# Fitting a Minibinder to Elongation Factor P

How does a helical protein grip a surface made largely of strands, where greasy and aromatic side chains lie among polar ones that water already solvates well? That was the problem this site on elongation factor P posed for an 88-residue minibinder.

The target sequence was: MISSNDFRTGTTIELDGQVWRVIEFLHVKPGKGSAFVRTKLKNVMTGNVNERTFRAGETLPQAVVEKRDMQFVYPQGDNEYVFMDMESYEQEALTRETLGDGAKYLKEGMSVSILKWQERVIGVDLPNTVVLQVVETDPGVKGDTAQGGTKPAKVETGAEVMVPLFITIGEKIKIDTRDNSYLGREN

The starting binder was: GEEEEEEEKKRELRELRKAVKTKDRKKILKFLAKLVKFLKKNKKGKKKRKRIIKKIKKIIKKLLKNPVPELEDELEEVVDDVEEEINQ

Predicted complex (target, then binder):
Amino acid sequence: MISSNDFRTGTTIELDGQVWRVIEFLHVKPGKGSAFVRTKLKNVMTGNVNERTFRAGETLPQAVVEKRDMQFVYPQGDNEYVFMDMESYEQEALTRETLGDGAKYLKEGMSVSILKWQERVIGVDLPNTVVLQVVETDPGVKGDTAQGGTKPAKVETGAEVMVPLFITIGEKIKIDTRDNSYLGREN
Amino acid sequence: GEEEEEEEKKRELRELRKAVKTKDRKKILKFLAKLVKFLKKNKKGKKKRKRIIKKIKKIIKKLLKNPVPELEDELEEVVDDVEEEINQ
Repeated sequence: MISSNDFRTGTTIELDGQVWRVIEFLHVKPGKGSAFVRTKLKNVMTGNVNERTFRAGETLPQAVVEKRDMQFVYPQGDNEYVFMDMESYEQEALTRETLGDGAKYLKEGMSVSILKWQERVIGVDLPNTVVLQVVETDPGVKGDTAQGGTKPAKVETGAEVMVPLFITIGEKIKIDTRDNSYLGREN
Repeated sequence: GEEEEEEEKKRELRELRKAVKTKDRKKILKFLAKLVKFLKKNKKGKKKRKRIIKKIKKIIKKLLKNPVPELEDELEEVVDDVEEEINQ
């Protein structure tokens, strides 16, 4: 149990059988009436963000979320990705459904954090930045800077990222996994 | 028993040698992880097993960054070391 008075950014709570993370909170003490905490919560499982108000001092079930740092070592079949704990060398297979859209960035050797709640995998935290090689993109016409623009590029893991026209096949690019944005070339 | 487990590991070592020859990175990583787990479980009083475990861990880290052909000699050496240790 945790009190709303003790909320911090990153606090995880149970609401309606799901795990929510506090991303913003504001204590409000009105001149009349009871104090309350206005909270933005992010659902760890779905990514949805909701606002919720709690009475000051209201107690809630705290979600105990375990993190295990693991590395992606190889795919298995059509639907599984095998990860290995680099301290114990135990391996765990996760499905594409469990990984969600983030699977499009997974390259062998990449470190992830696997999130568990009540013995259940509820999510995977990817590195914020990854470096991946471009394997498909259209030739850019350099020299037409008046129009500017970007073009799609497919990287070695399957993700499609909008890149500047000067990017060519074979280049390694930095990608922000949180918004799928191009961050620059890897020099 | 222990004798059956060691015979199974001898068969798995033969498969690992085959995977090294065919440059099958997936099977190499799978079998190396199994060997680390096996050697850690049975390493009491054996300095050689600790050294072999360190070699395997180093090779696994290199395989995550490098292709199999660059590591072939190192992999063959480790397989030989493990085979020798199991046959003691």

Every structure and outcome here was computed, and none was confirmed by experiment.

At the start, the binder's second and third helices lay against target Y74, M84, M86 and Y89, with salt bridges to target E90 and E108. Each mutant was built on, and compared with, the best design so far, which I'll call the template.

## 1. K to R at position 61

Binder K61, in helix 3, only grazed target M86. With K to R at position 61, the mutant was predicted to bind about as strongly as the template. The arginine rested on M86, and binder L29 met target Y74, but these contacts apparently added little, and the template stayed.

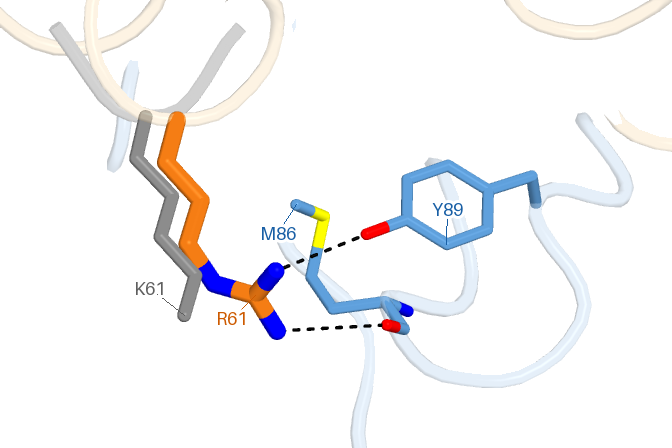
K to R at position 61, with the old side chain gray, the new one orange, and target M86 and Y89 blue. Dashes in these pictures mark polar contacts in a single prediction; only those that persist from model to model count as bonds in the text.

## 2. I to V at position 60

Binder I60, in helix 3, lay against target M84 and Y89. I to V at position 60 made the modelled binding neither tighter nor looser, and was dropped. The smaller valine kept Y89 but lost M84, perhaps offset by binder L29 settling on target Y74.

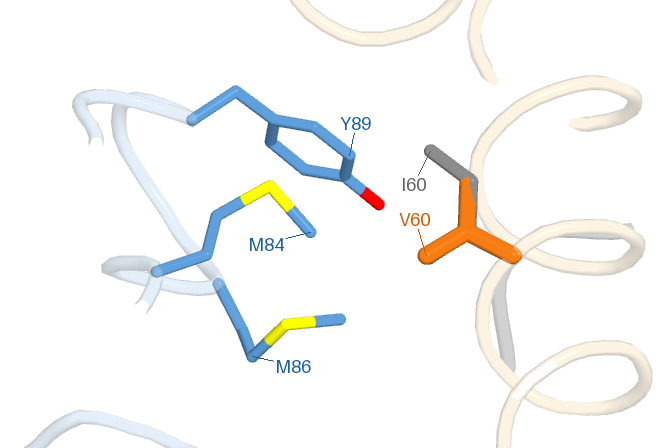
I to V at position 60, with target M84, M86 and Y89.

## 3. A to G at position 33

Binder A33, in helix 2, brushed target M84, Y89 and Q91. With A to G at position 33, the target was predicted to find an essentially unchanged partner, so alanine stayed. Glycine still brushed M84 and Y89, while binder L29 gained contact with target Y74 and a backbone hydrogen bond to Q91, possibly balancing glycine's cost to a helix.

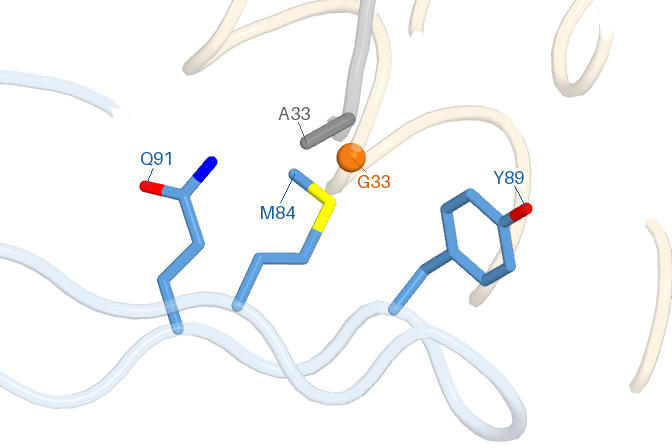
A to G at position 33, with target M84, Y89 and Q91.

## 4. K to S at position 34, N to S at position 42

Neither binder K34, in helix 2, nor N42, in a loop, touched the target steadily. When the double serine mutant was set against the template, its computed binding was indistinguishable. The serines made no lasting contact either, which probably explained the tie, and neither was kept.

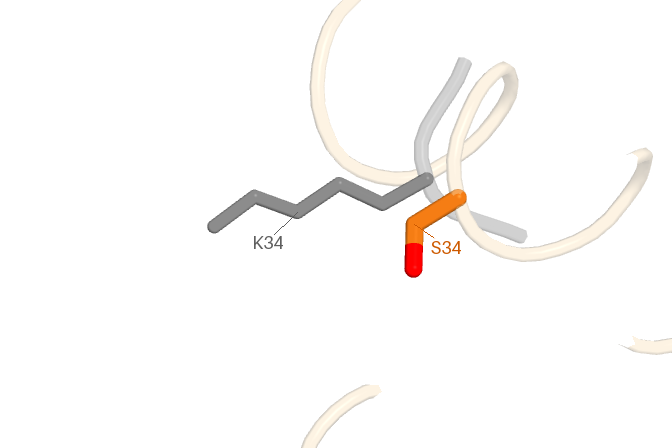
K to S at position 34, with no target residue near enough to draw.

## 5. K to E at position 47

Binder K47, in helix 3, had no regular partner on the target. The predicted effect of K to E at position 47 was that binding got neither stronger nor weaker. Binder L29 met target Y74, but the glutamate stayed unengaged, suggesting that charge mattered little here. The template stood.

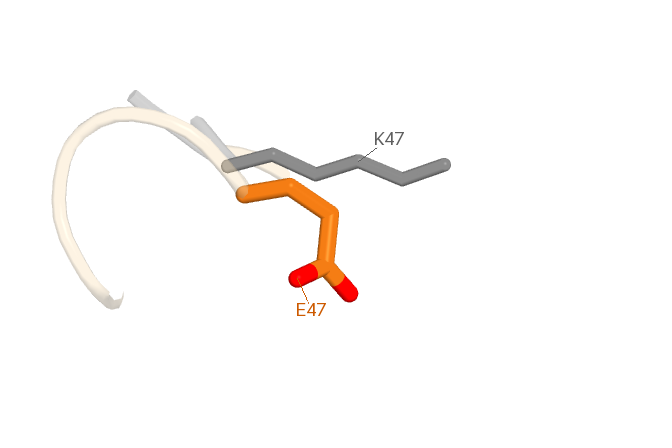
K to E at position 47, with no target residue near enough to draw.

## 6. L to I at position 29, K to R at position 48

Binder L29, in helix 2, skimmed target V73, Y74 and Q91, while binder K48, in helix 3, made no steady contact. With isoleucine and arginine in their places, the modelled bond was about as strong as the template's. I29 added only a faint touch on target M84 and R48 added nothing, so the interface seemed little altered. Both were dropped.

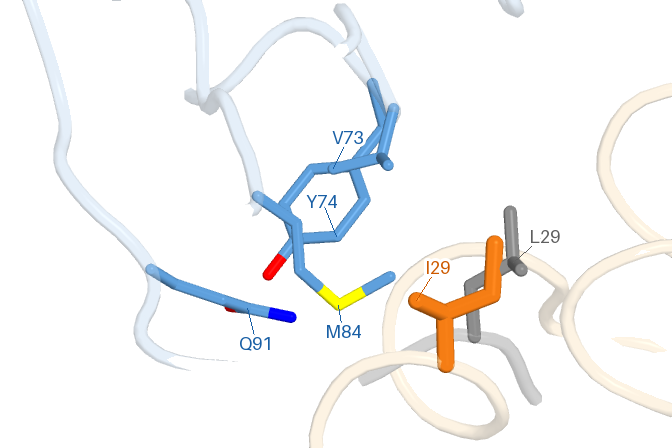
L to I at position 29, with target V73, Y74, M84 and Q91.

## 7. R to Y at position 25

Binder R25, in helix 2, leaned on target E108 and formed a salt bridge with it. With R to Y at position 25, the mutant was predicted to bind more strongly, and it became the template.

The tyrosine itself held no steady contact, but the binder shifted. Its K26 left target Y74 and P75 to take over the E108 salt bridge, its L29 settled on target V73, and its V36 eased off target Y89. Removing the arginine may have freed the binder to find a better seat.

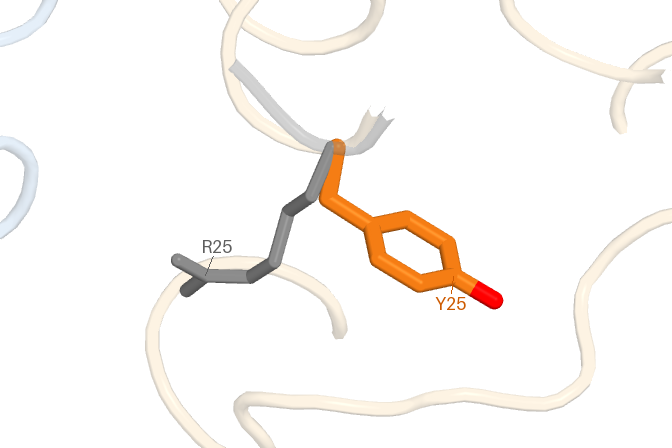
R to Y at position 25, with the old binder laid onto the new pose and no target residue near enough to draw.

## 8. K to P at position 30, P to E at position 69

Binder K30, in helix 2, lay on target Y74, while binder P69, in a loop, had no steady contact. Proline at 30 with glutamate at 69 made a far looser binder in the prediction, and both were discarded. No reliable pose emerged. Proline disrupts helices and was the likelier culprit, though the mutations were not separated.

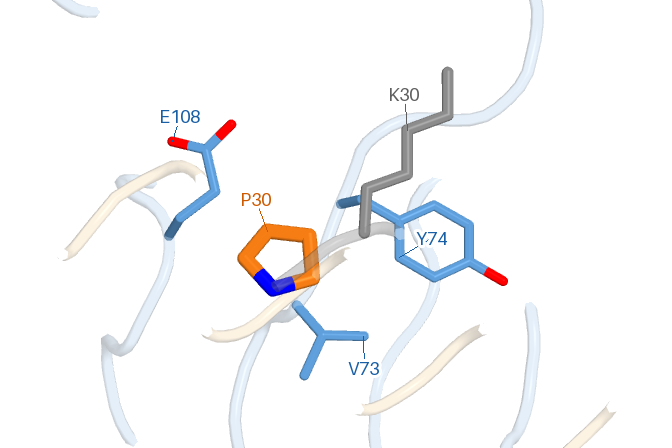
K to P at position 30, with target V73, Y74 and E108.

## 9. K to Y at position 37

Binder K37, in helix 2, just reached target Q91. With K to Y at position 37, the target was predicted to find a far looser partner, so lysine stayed. The binder could not be placed with confidence. A rigid ring may have suited this polar spot less than a flexible lysine did.

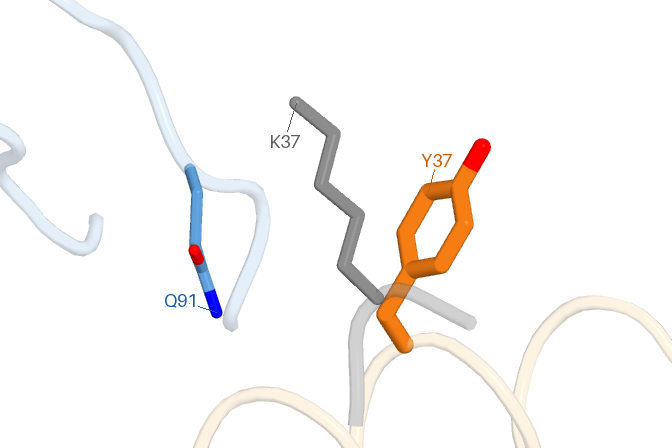
K to Y at position 37, with target Q91.

## 10. L to I at position 29, K to Y at position 37

Binder L29 now rested on target V73 and E108, and binder K37 grazed target Q91. Set against the template, the mutant with isoleucine and tyrosine showed inferior computed binding and was dropped. I29 only skimmed V73, and Y37 found no steady partner, so lost packing plausibly contributed. The contacts did not explain why the pair fared less badly than tyrosine alone.

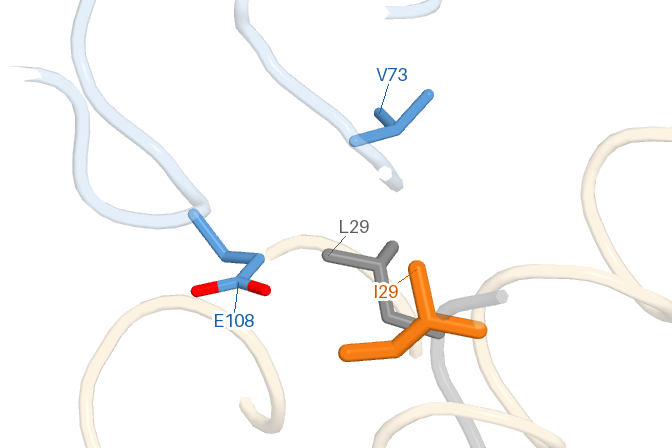
L to I at position 29, with target V73 and E108.

## 11. I to V at position 60

In this template, binder I60 sat on target M84. With I to V at position 60, the modelled bond was far weaker, and isoleucine stayed.

Valine lay on target Y89 instead, and the pose moved. Binder K26 gave up target E108 for Y74, and binder L29 lost target V73, while binder V36 and L64 met target Y89 and V73, respectively. The same mutation had been neutral earlier, so the newer pose apparently depended more on isoleucine's reach to M84.

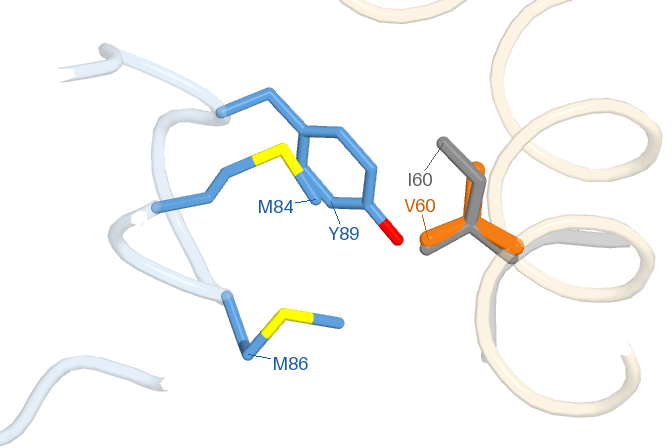
I to V at position 60, with target M84, M86 and Y89.

## 12. L to I at position 29

Next came L to I at position 29 alone, where the binder's leucine touched target V73 and E108. The expected effect was weaker binding, so leucine stayed. Isoleucine kept V73 but lost E108. Branching nearer the backbone probably fitted less well here, a difference that had mattered little when this position only skimmed the target.

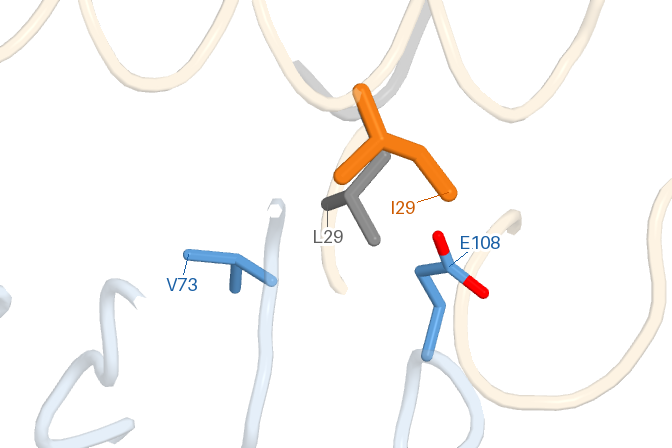
L to I at position 29, with target V73 and E108.

## 13. V to L at position 36, K to M at position 40

In helix 2, binder V36 brushed target Y89, and binder K40 hydrogen-bonded to the backbone of target S88. With leucine at 36 and methionine at 40, the mutant was predicted to bind far more strongly, and it became the template.

Both new side chains pressed on Y89, and binder L64 gained contact with target G109. Covering the aromatic ring with nonpolar groups probably outweighed the lost hydrogen bond, though this mutant could not divide the credit.

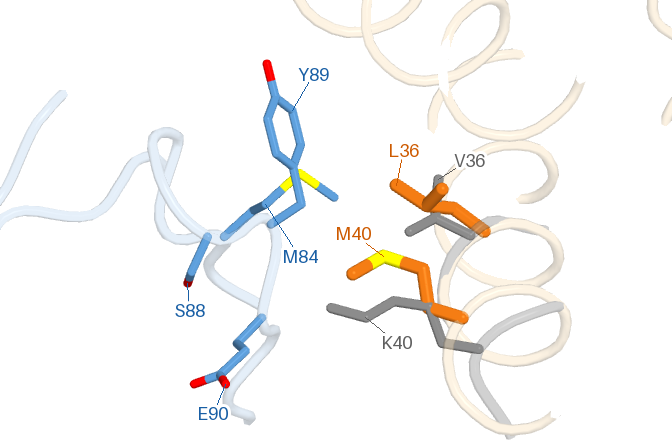
V to L at position 36 and K to M at position 40, with target M84, S88, Y89 and E90.

## 14. K to R at positions 30 and 57

Binder K30, in helix 2, lay on target Y74, and binder K57, in helix 3, on target Y89. Arginine at both made the predicted binding neither tighter nor looser, and the lysines stayed. Each arginine kept the same partner, suggesting that either long, positive side chain could lie along a tyrosine.

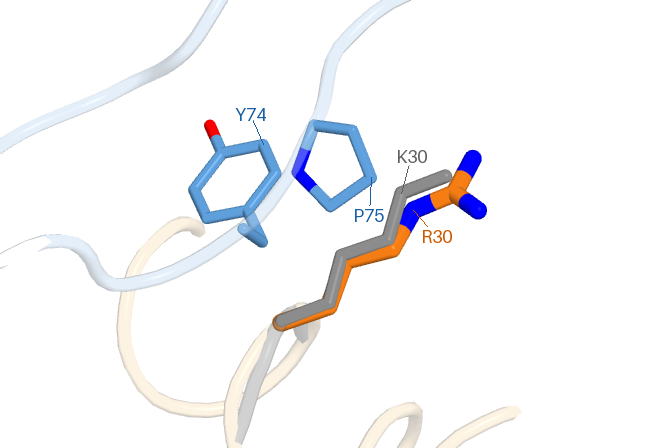
K to R at position 30, with target Y74 and P75.

## 15. M to K at position 40

Binder M40 rested on target Y89. With M to K at position 40, the target was predicted to find a looser partner, so methionine stayed. Lysine hydrogen-bonded to the backbone of target S88 and Y89, apparently a poor trade for nonpolar packing. Because binder L36 remained, this mutant isolated a contribution from methionine.

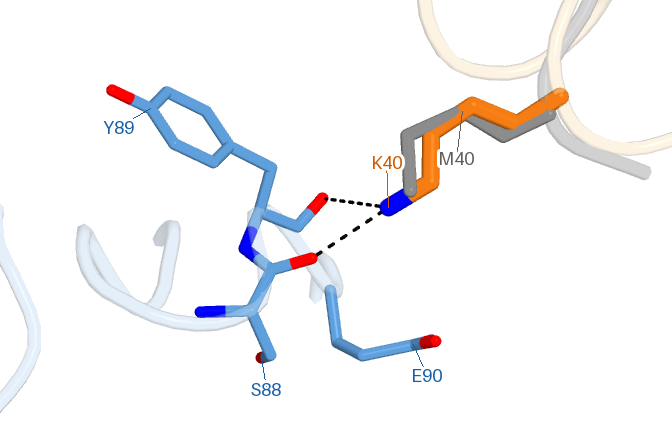
M to K at position 40, with target S88, Y89 and E90.

## What the target wanted

The best design was mutant 13, predicted to bind far better than the start. It carried R to Y at position 25, V to L at position 36 and K to M at position 40.

Its sequence was: GEEEEEEEKKRELRELRKAVKTKDYKKILKFLAKLLKFLMKNKKGKKKRKRIIKKIKKIIKKLLKNPVPELEDELEEVVDDVEEEINQ

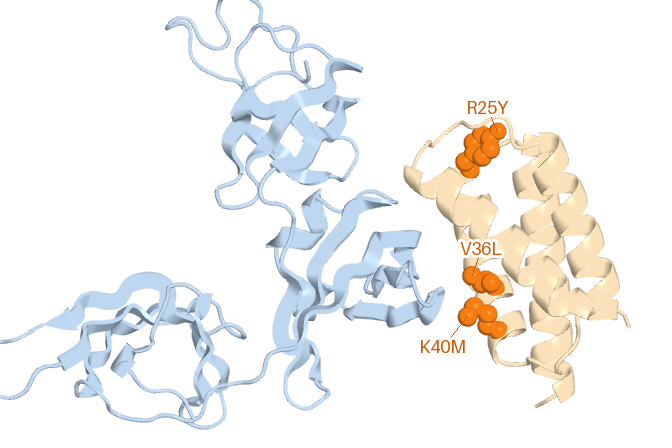
The final complex, with the target pale blue, the binder pale orange, and side chains that differ from the start as orange spheres.

The predictions favored nonpolar cover for target Y89 from binder L36 and M40, with a lysine or arginine at 57 alongside. They also favored isoleucine at binder position 60 against target M84, and leucine at 29 against target V73 and E108. Tyrosine was preferred to arginine at binder position 25, leaving the E108 salt bridge to binder K26. Completing the modelled interface, binder K30, A33 and K34 lay on target Y74, binder A33 and K37 met target Q91, and binder L64 covered target M86 and G109.

In this pose, the predictions argued against isoleucine at binder position 29, tyrosine at 37, lysine at 40, valine at 60 and probably proline within helix 2. Swapping lysine for arginine brought no predicted gain wherever it was tried.